Changing an Antibody Against a Helix-Turn-Helix Protein

The surface our binder covers is a helical stretch rich in arginine, lysine and amide side chains, with neighbouring strands that add some hydrophobic ones. It belongs to a helix-turn-helix domain-containing protein, and the binder is an antibody Fv. Every structure and binding effect we discuss is computed, not measured.

Here is the target: MARINLDSNDYLGAKEAAVIWGKNEAYVRNSIRQSPKKWPKGSYRLFDNRQIVVTVEGMESATGEPDPRKNKTAAN

Here is the starting binder: VH: EVQLEQSGAELMKPGASVKISCKATGYTFTDYIIEWIKQRPGHSLEWIGEINISNGNTYYNEKVKGKVTFTADASSNTAYMQLSSLTSEDSAVYYCARFGLLDHYWGQGTTLTVSS VL: DIELTQSPATLSVTPGDSVSLSCRASQSVDKYLHWYQQKSHESPRLLIKYASELESGIPSRFSGSGSGTDFTLSINSVETEDFGVYFCQQGWDLPFTFGGGTKLDIK

The two are predicted to dock like this:
């Protein structure tokens, strides 16, 4: 049985994820609404009708950009 | 409470241009996308396109290429759609809307009549 | 563009009847299919989101089912206030598209 580890760096709040990838804070919600097919099944969930949690896989697929935290070269 | 309030009915001559406004209240305007939808009398709804207020990006349905332009004014929380070179086929009710992940909000509609 | 085909074009029913309205997509839209009701001279009203989720404030006699390409809106025991036109809309891929509508006439 696979267990979810909430201490993992693989789960991010939408605003935090957007900032990490260098997008505006509304990016995640707007991307899901505009292009849901870019978000793999299970890569995001809406909680309490307001809070969005995403996976790193979801962000990489939707943006087409790898997780910036894995590459610490010269990034701002 | 989220509200989208559109400008009033317009009666226009062929060849003119018109600008329809959509004022948003009850939410952070600059965080969302505004949709524009056309409905001719007795017809279905046609999605015209959208403007992502958070980054200024626009998407237009190919069917309206060269006909419409979307803009927004963050200081007045207002989105605009301009239609150019009007013809009788532009006579319709035009809606602005905010399609969210859970909540969809529609303006009351703006009736445009183009007659010679 | 993803084409949505609604059938039938018109239904005439007696209050109390139960009905089903069909929406078929030209390609899969997964669960990103929404249903609207529109009454004369009004803005569309969202009824069902994501194929089967009832919008807050909508009577429970409305329900939705389906995924992929075939979707159904059901009304159990139609009431006179249900008169109007019903549209499906896909939110899967741009440009977003609407079906042609089903007009529900109440005798």
């Amino acid at each position: 049985m696979a267990r979810i580890n909430l201490d993992s760096n693989d789960y991010l709040g939408a605003k935090e994820a957007a900032v990490i990838w260098g997008k505006n804070e509304a990016y995640v919600r707007n991307s899901i609404r505009q292009s849901p097919k870019k978000w793999p099944k299970g890569s995001y969930r809406l909680f309490d009708n307001r809070q969005i949690v995403v996976t790193v896989e979801g962000m990489e697929s939707a943006t087409g950009e790898p997780d910036p935290r894995k590459n610490k070269t010269a990034a701002n | 409470e989220v509200q989208l309030e559109q400008s009033g009915a317009e009666l226009m001559k062929p060849g003119a241009s018109v600008k329809i406004s959509c004022k948003a209240t009850g939410y952070t305007f600059t965080d969302y996308i505004i949709e524009w939808i056309k409905q001719r009398p007795g017809h279905s709804l046609e999605w015209i396109g959208e403007i992502n207020i958070s980054n200024g990006n626009t998407y237009y349905n190919e069917k309206v290429k060269g006909k419409v332009t979307f803009t927004a004014d963050a200081s007045s929380n207002t989105a605009y759609m301009q239609l150019s070179s009007l013809t009788s086929e532009d006579s319709a009710v035009y809606y602005c809307a905010r399609f969210g992940l859970l909540d969809h909000y529609w303006g009351q509609g703006t009736t445009l009549t183009v007659s010679s | 563009d993803i084409e949505l085909t609604q059938s039938p074009a018109t239904l005439s029913v007696t209050p109390g009847d139960s009905v089903s309205l069909s929406c078929r997509a030209s390609q899969s839209v997964d669960k990103y299919l929404h249903w609207y009701q529109q009454k004369s001279h009004e803005s569309p009203r969202l009824l069902i989101k994501y194929a089967s989720e009832l919008e807050s404030g909508i009577p429970s006699r409305f329900s939705g089912s389906g995924s992929g390409t075939d979707f159904t809106l059901s009304i159990n025991s139609v009431e006179t206030e249900d008169f109007g036109v019903y549209f499906c809309q896909q939110g899967w891929d741009l440009p977003f598209t609407f079906g042609g509508g089903t007009k529900l006439d109440i005798k």

Binder residues carry H: for the heavy chain or L: for the light, numbered sequentially along each chain. Target residues have no prefix.

At the start, H:E35 and H:E50 form salt bridges with R33, while H:L101 lies against R29, I32, R33 and I52. From the light chain, L:W92 covers P36 and K37, and L:D93 pairs with K37. Each step makes changes to the running best and is compared with it.

We begin with H:D31S/H:N55D, which comes out ahead in the prediction and becomes the running best. Serine at H:31 gives up packing on A26 but keeps the backbone hydrogen bonds to R29 and N30. H:55 only grazes N24, before and after. Elsewhere, L:D30 gains a salt bridge with K41, which may help, though neither change can claim the credit alone.

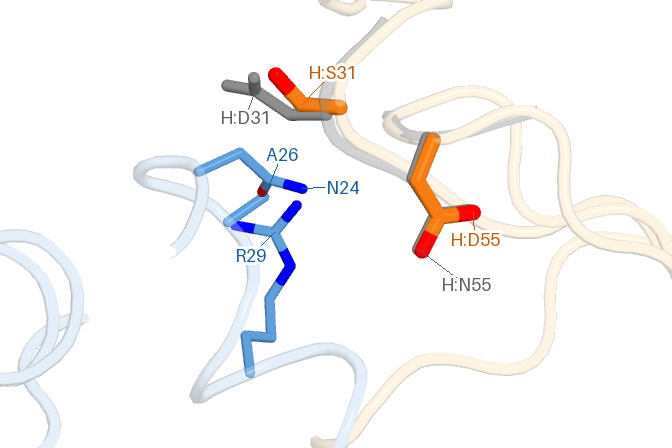
H:D31S/H:N55D near N24, A26 and R29, with old side chains gray, new ones orange and target residues blue, as in every close-up. These views use one predicted model apiece and draw its polar contacts as dashes; some don't hold up in repeat predictions, and the text doesn't count them.

Next, H:S54G/H:L101I falls behind in the prediction. Glycine lacks the hydroxyl that bonded to N24 and N30. Isoleucine, branching closer to the backbone than leucine, keeps R29 and I32 but loses R33 and I52. Either loss could matter.

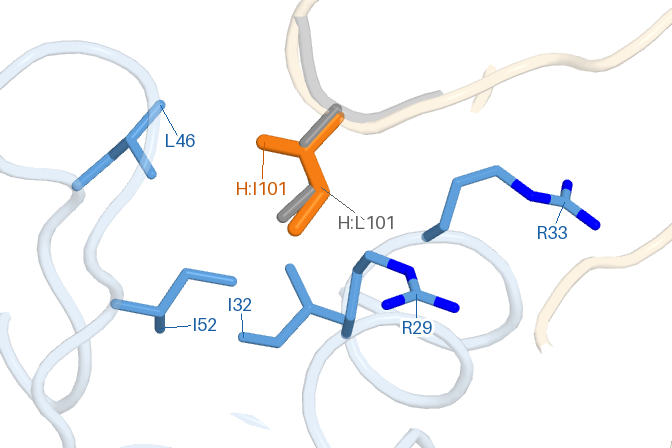
H:L101I beside R29, I32, R33 and I52.

With H:F99I/L:W92E, the prediction puts us far behind. H:99 keeps its backbone hydrogen bond to R33, but glutamate at L:92 hardly reaches P36 and no longer packs on K37. Losing the broad tryptophan ring is the likelier cause, and new packing by H:L101 on L46 and H:L102 on R50 does not compensate.

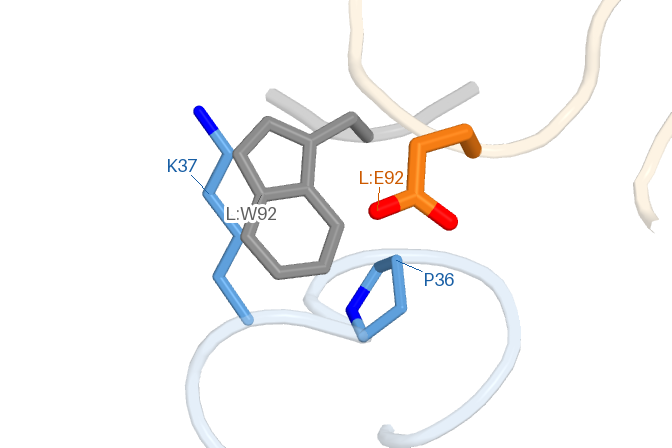
L:W92E beside P36 and K37.

H:N52F/H:L101F comes out far behind, with no reliable pose predicted. H:N52 only brushed N30, whereas H:L101 fitted against the helix and I52. The added rings may crowd the interface, but we have no trustworthy contacts to check.

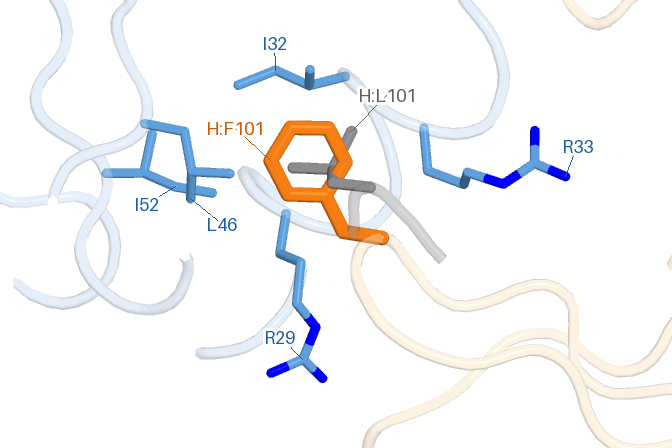
H:L101F with R29, I32, R33, L46 and I52.

For H:Y32P/L:D30E, the prediction is far behind, and the binder cannot be placed with confidence. The tyrosine lay against R29 and the aspartate paired with K41. Glutamate preserves the charge, so we might suspect proline, which removes the aromatic ring and constrains the backbone beside H:S31.

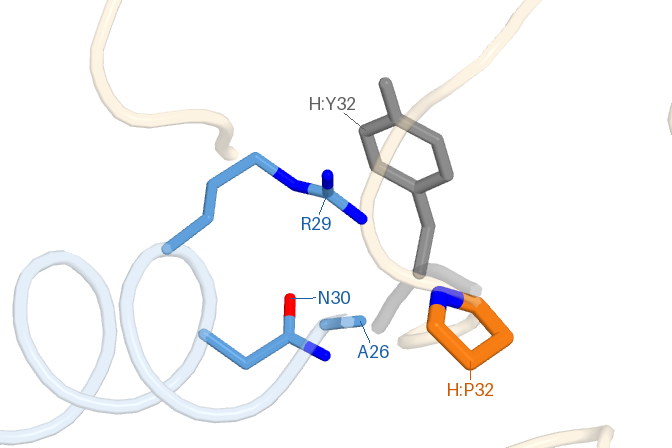
H:Y32P, laid onto the earlier design's pose, near A26, R29 and N30.

The step H:I33N/L:Y32F lands far behind in the prediction. Isoleucine packed on N30 and Q34, which polar asparagine merely skims, and H:S54 loses its bond to N30. Phenylalanine at L:32 still covers P36 but has no hydroxyl for Y44. New packing on L46 and Q34 from other residues is apparently too little.

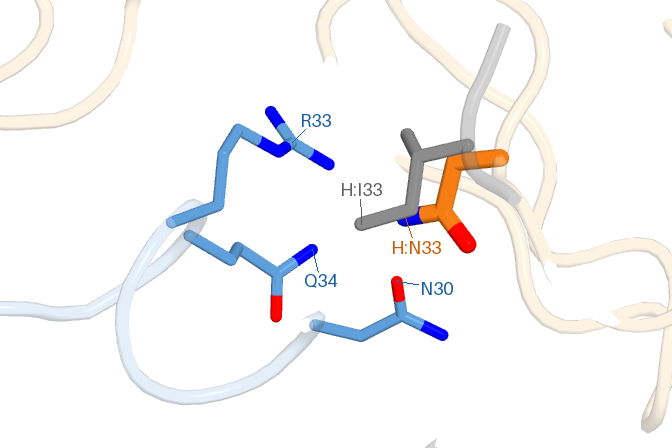
H:I33N beside N30, R33 and Q34.

Now H:G100S/H:L101F, which comes out behind in the prediction. H:100 stays on the fringe of R33. Phenylalanine keeps I32 and I52 but trades R29 and R33 for Y44 and L46, so perhaps those arginine contacts matter. Since a pose survives here, H:L101F alone probably does not explain the earlier loss of one.

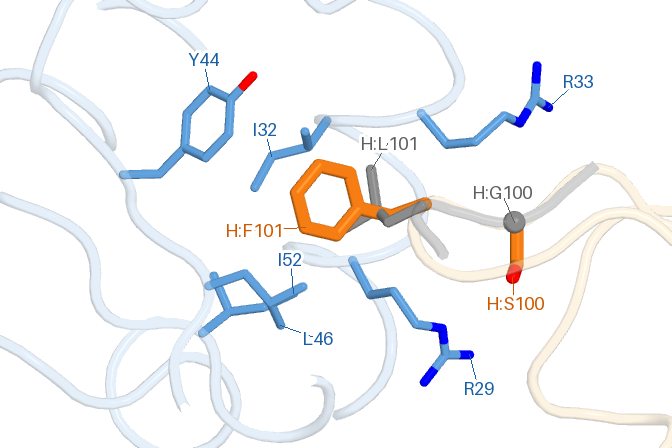
H:G100S/H:L101F among R29, I32, R33, Y44, L46 and I52.

H:S31D/H:T58I comes out about level in the prediction, so the running best stands. Aspartate recovers the packing on A26, and H:58 has no lasting target contact either way. It seems H:31 works mainly through its backbone, which bonds to R29 and N30 with either residue.

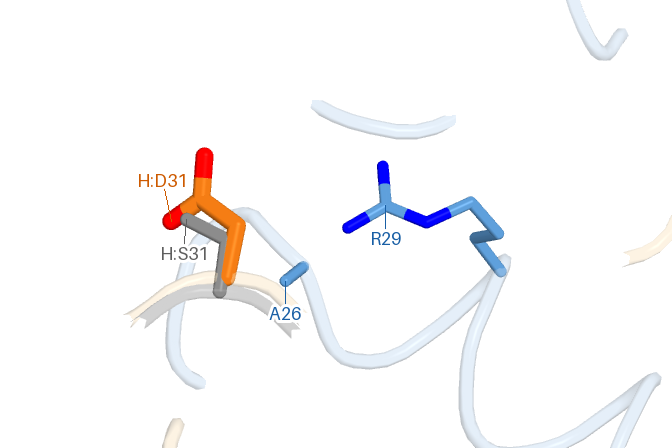
H:S31D beside A26 and R29.

The prediction places H:F99R/L:L54R ahead, and we carry both changes forward. H:99 retains its backbone bond to R33 but now brings a like charge close to it. L:54 stays clear of the target, and L:F96 moves its packing from R33 to Q34. These contacts do not explain the gain.

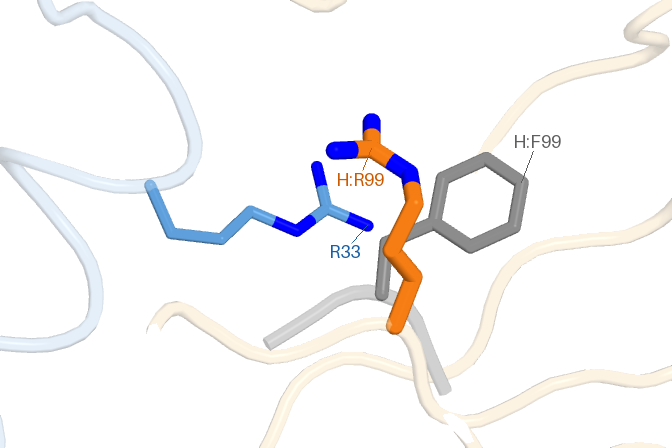
H:F99R beside R33.

Then H:L102I/L:W92H drops far behind, and the prediction finds no dependable pose. The leucine rested on L46 and N49, the tryptophan on P36 and K37. Histidine is smaller and more polar, so this may again reflect a need for the large ring, although the isoleucine could share the blame.

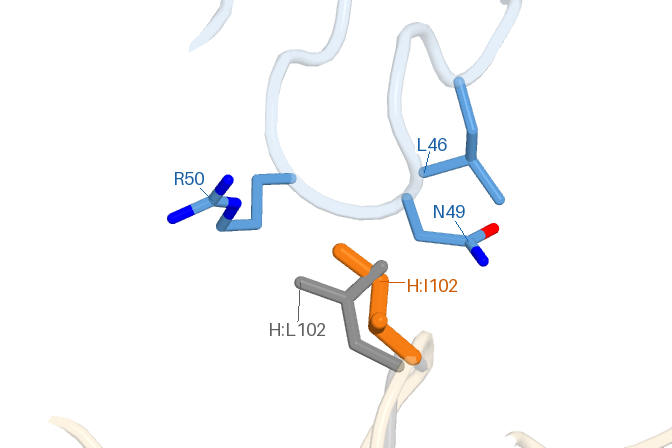
H:L102I near L46, N49 and R50.

H:L102Y/L:Y32N moves ahead in the prediction and is our new running best. Where leucine touched L46 and N49, tyrosine packs on F47 and R50 and hydrogen bonds to the backbones of F47 and Q51. Its neighbour H:D103 gains a salt bridge with R50. Meanwhile, L:32 loses its bond to Y44 and most of its contact with P36. A ring with a polar tip plausibly suits these strands well enough to outweigh that.

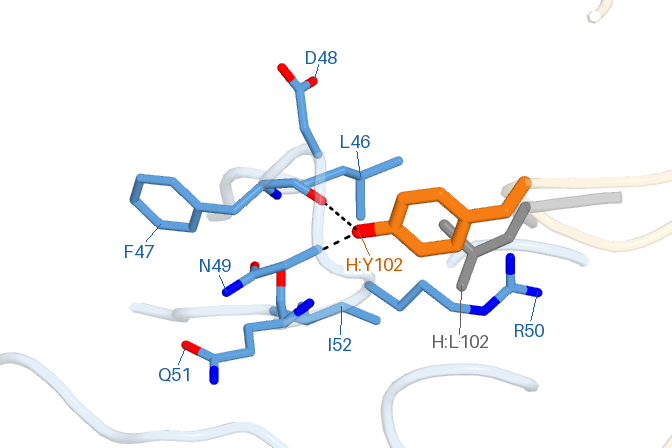
H:L102Y beside the stretch from L46 to I52, including F47, R50 and Q51.

From there, H:Y32Q/H:R99D ends far behind, without a convincing predicted pose. It removes the ring on R29 and reverses the charge of the residue lying against R33. Both replacements of H:Y32 have now accompanied a lost pose, though neither was made alone.

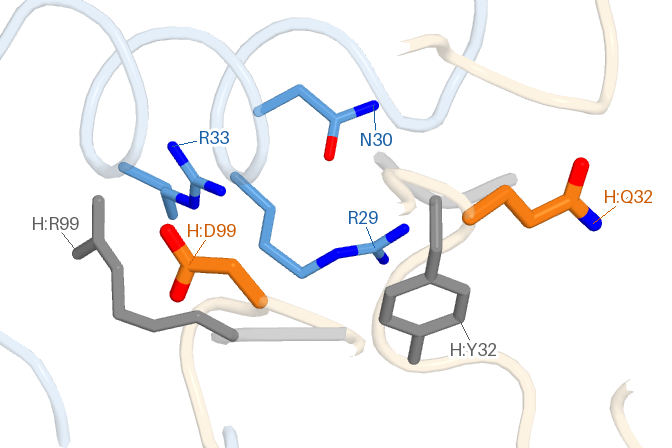
H:Y32Q/H:R99D, laid onto the earlier design's pose, near R29, N30 and R33.

With H:S31G/L:F96M, the design trails in the prediction. Glycine keeps the backbone bonds to R29 and N30, but methionine only brushes Q34, where phenylalanine packed. H:S54 also loses its bond to N24, and H:Y102 its bond to F47 and packing on R50. Added flexibility at either position might loosen the fit.

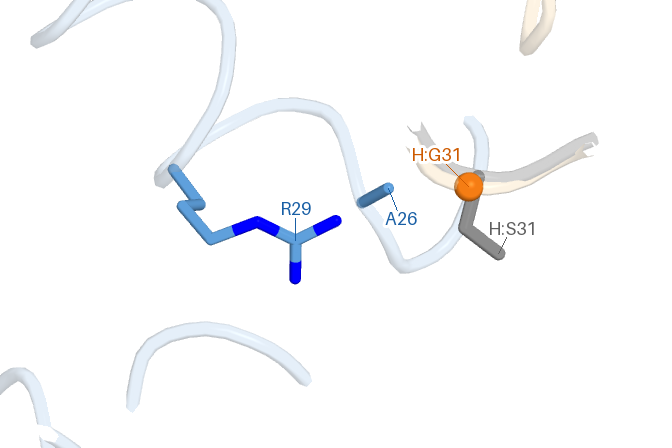
H:S31G beside A26 and R29.

H:N52L/H:R99D comes out far behind in the prediction. Leucine gains packing on Q34, and aspartate forms a salt bridge with R33. Yet the pose shifts, H:99 loses its backbone bond, H:I33 leaves Q34, and H:S54 lets go of N24 and N30. R33 already has acidic partners, so another may add little. An attractive local pairing does not guarantee a better interface.

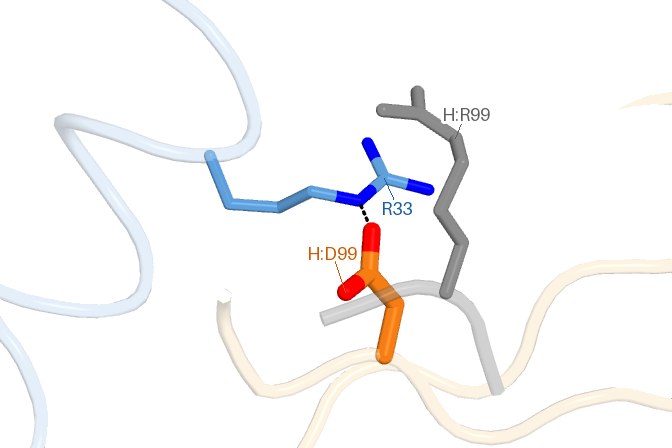
H:R99D beside R33.

The prediction leaves H:D55E/H:G100L far behind. Glutamate just grazes N24 and Y27. Leucine packs on R29, but H:L101 loses that same contact, as though displaced, and the bonds from H:S54 to N24 and H:Y102 to F47 disappear.

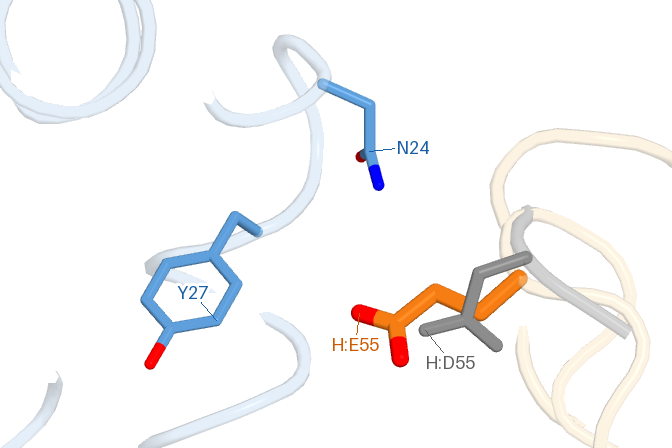
H:D55E near N24 and Y27.

H:G100H/L:L94D falls far behind in the prediction. The old residues lightly touched R33 and Q34, and the new ones make no steady contact. The pose moves, costing H:Y102 its bonds to F47 and Q51 and H:E50 its packing on Q34. Every replacement of H:G100 has been in a losing pair, suggesting that the loop needs glycine's small size or flexibility.

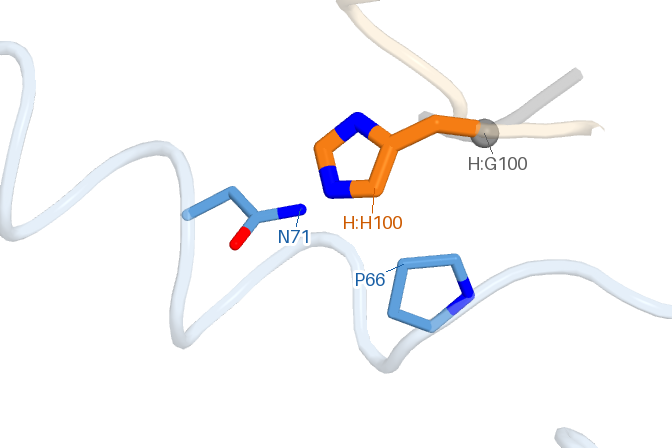
H:G100H, with the old binder laid onto the new pose, and target residues P66 and N71.

The best design overall therefore carries H:D31S/H:N55D/H:F99R/H:L102Y and L:Y32N/L:L54R. It comes out far ahead of the start in the prediction, with a confidently modelled interface.

Here is its sequence: VH: EVQLEQSGAELMKPGASVKISCKATGYTFTSYIIEWIKQRPGHSLEWIGEINISDGNTYYNEKVKGKVTFTADASSNTAYMQLSSLTSEDSAVYYCARRGLYDHYWGQGTTLTVSS VL: DIELTQSPATLSVTPGDSVSLSCRASQSVDKNLHWYQQKSHESPRLLIKYASERESGIPSRFSGSGSGTDFTLSINSVETEDFGVYFCQQGWDLPFTFGGGTKLDIK

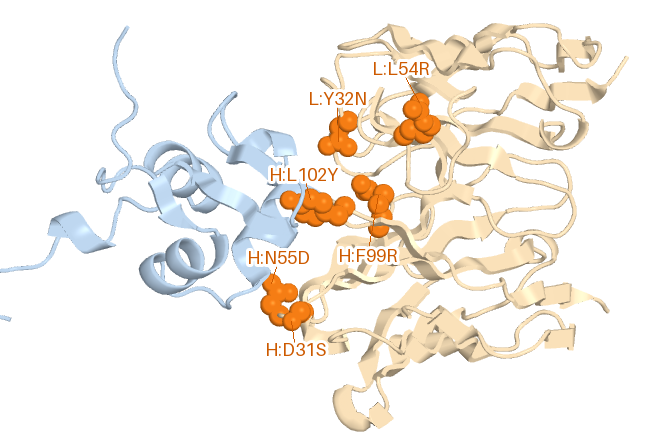
The final complex, target pale blue and binder pale orange, with side chains that differ from the start as orange spheres.

So what does this target want? Because changes came in pairs, our answers for single positions are inferences. Along the helix, the predictions favor acidic H:E35 and H:E50 around R33, leucine at H:101 against R29, I32 and R33, and an aromatic ring at H:32 on R29. They favor nonpolar H:I33 and L:F96 against Q34, and a hydroxyl at H:54 for N24 and N30. H:31 and H:99 supply backbone bonds, with serine or aspartate acceptable at the first and arginine in the best design at the second.

At P36 and K37, the predictions favor tryptophan at L:92 beside acidic L:D93. On the strands, they favor tyrosine at H:102, reaching F47, R50 and Q51, with H:D103 pairing with R50. They argue against larger residues at H:100, hydrophobic bulk at H:52, aspartate at H:99, reshaping H:L101, and giving up the rings of H:Y32 or L:W92.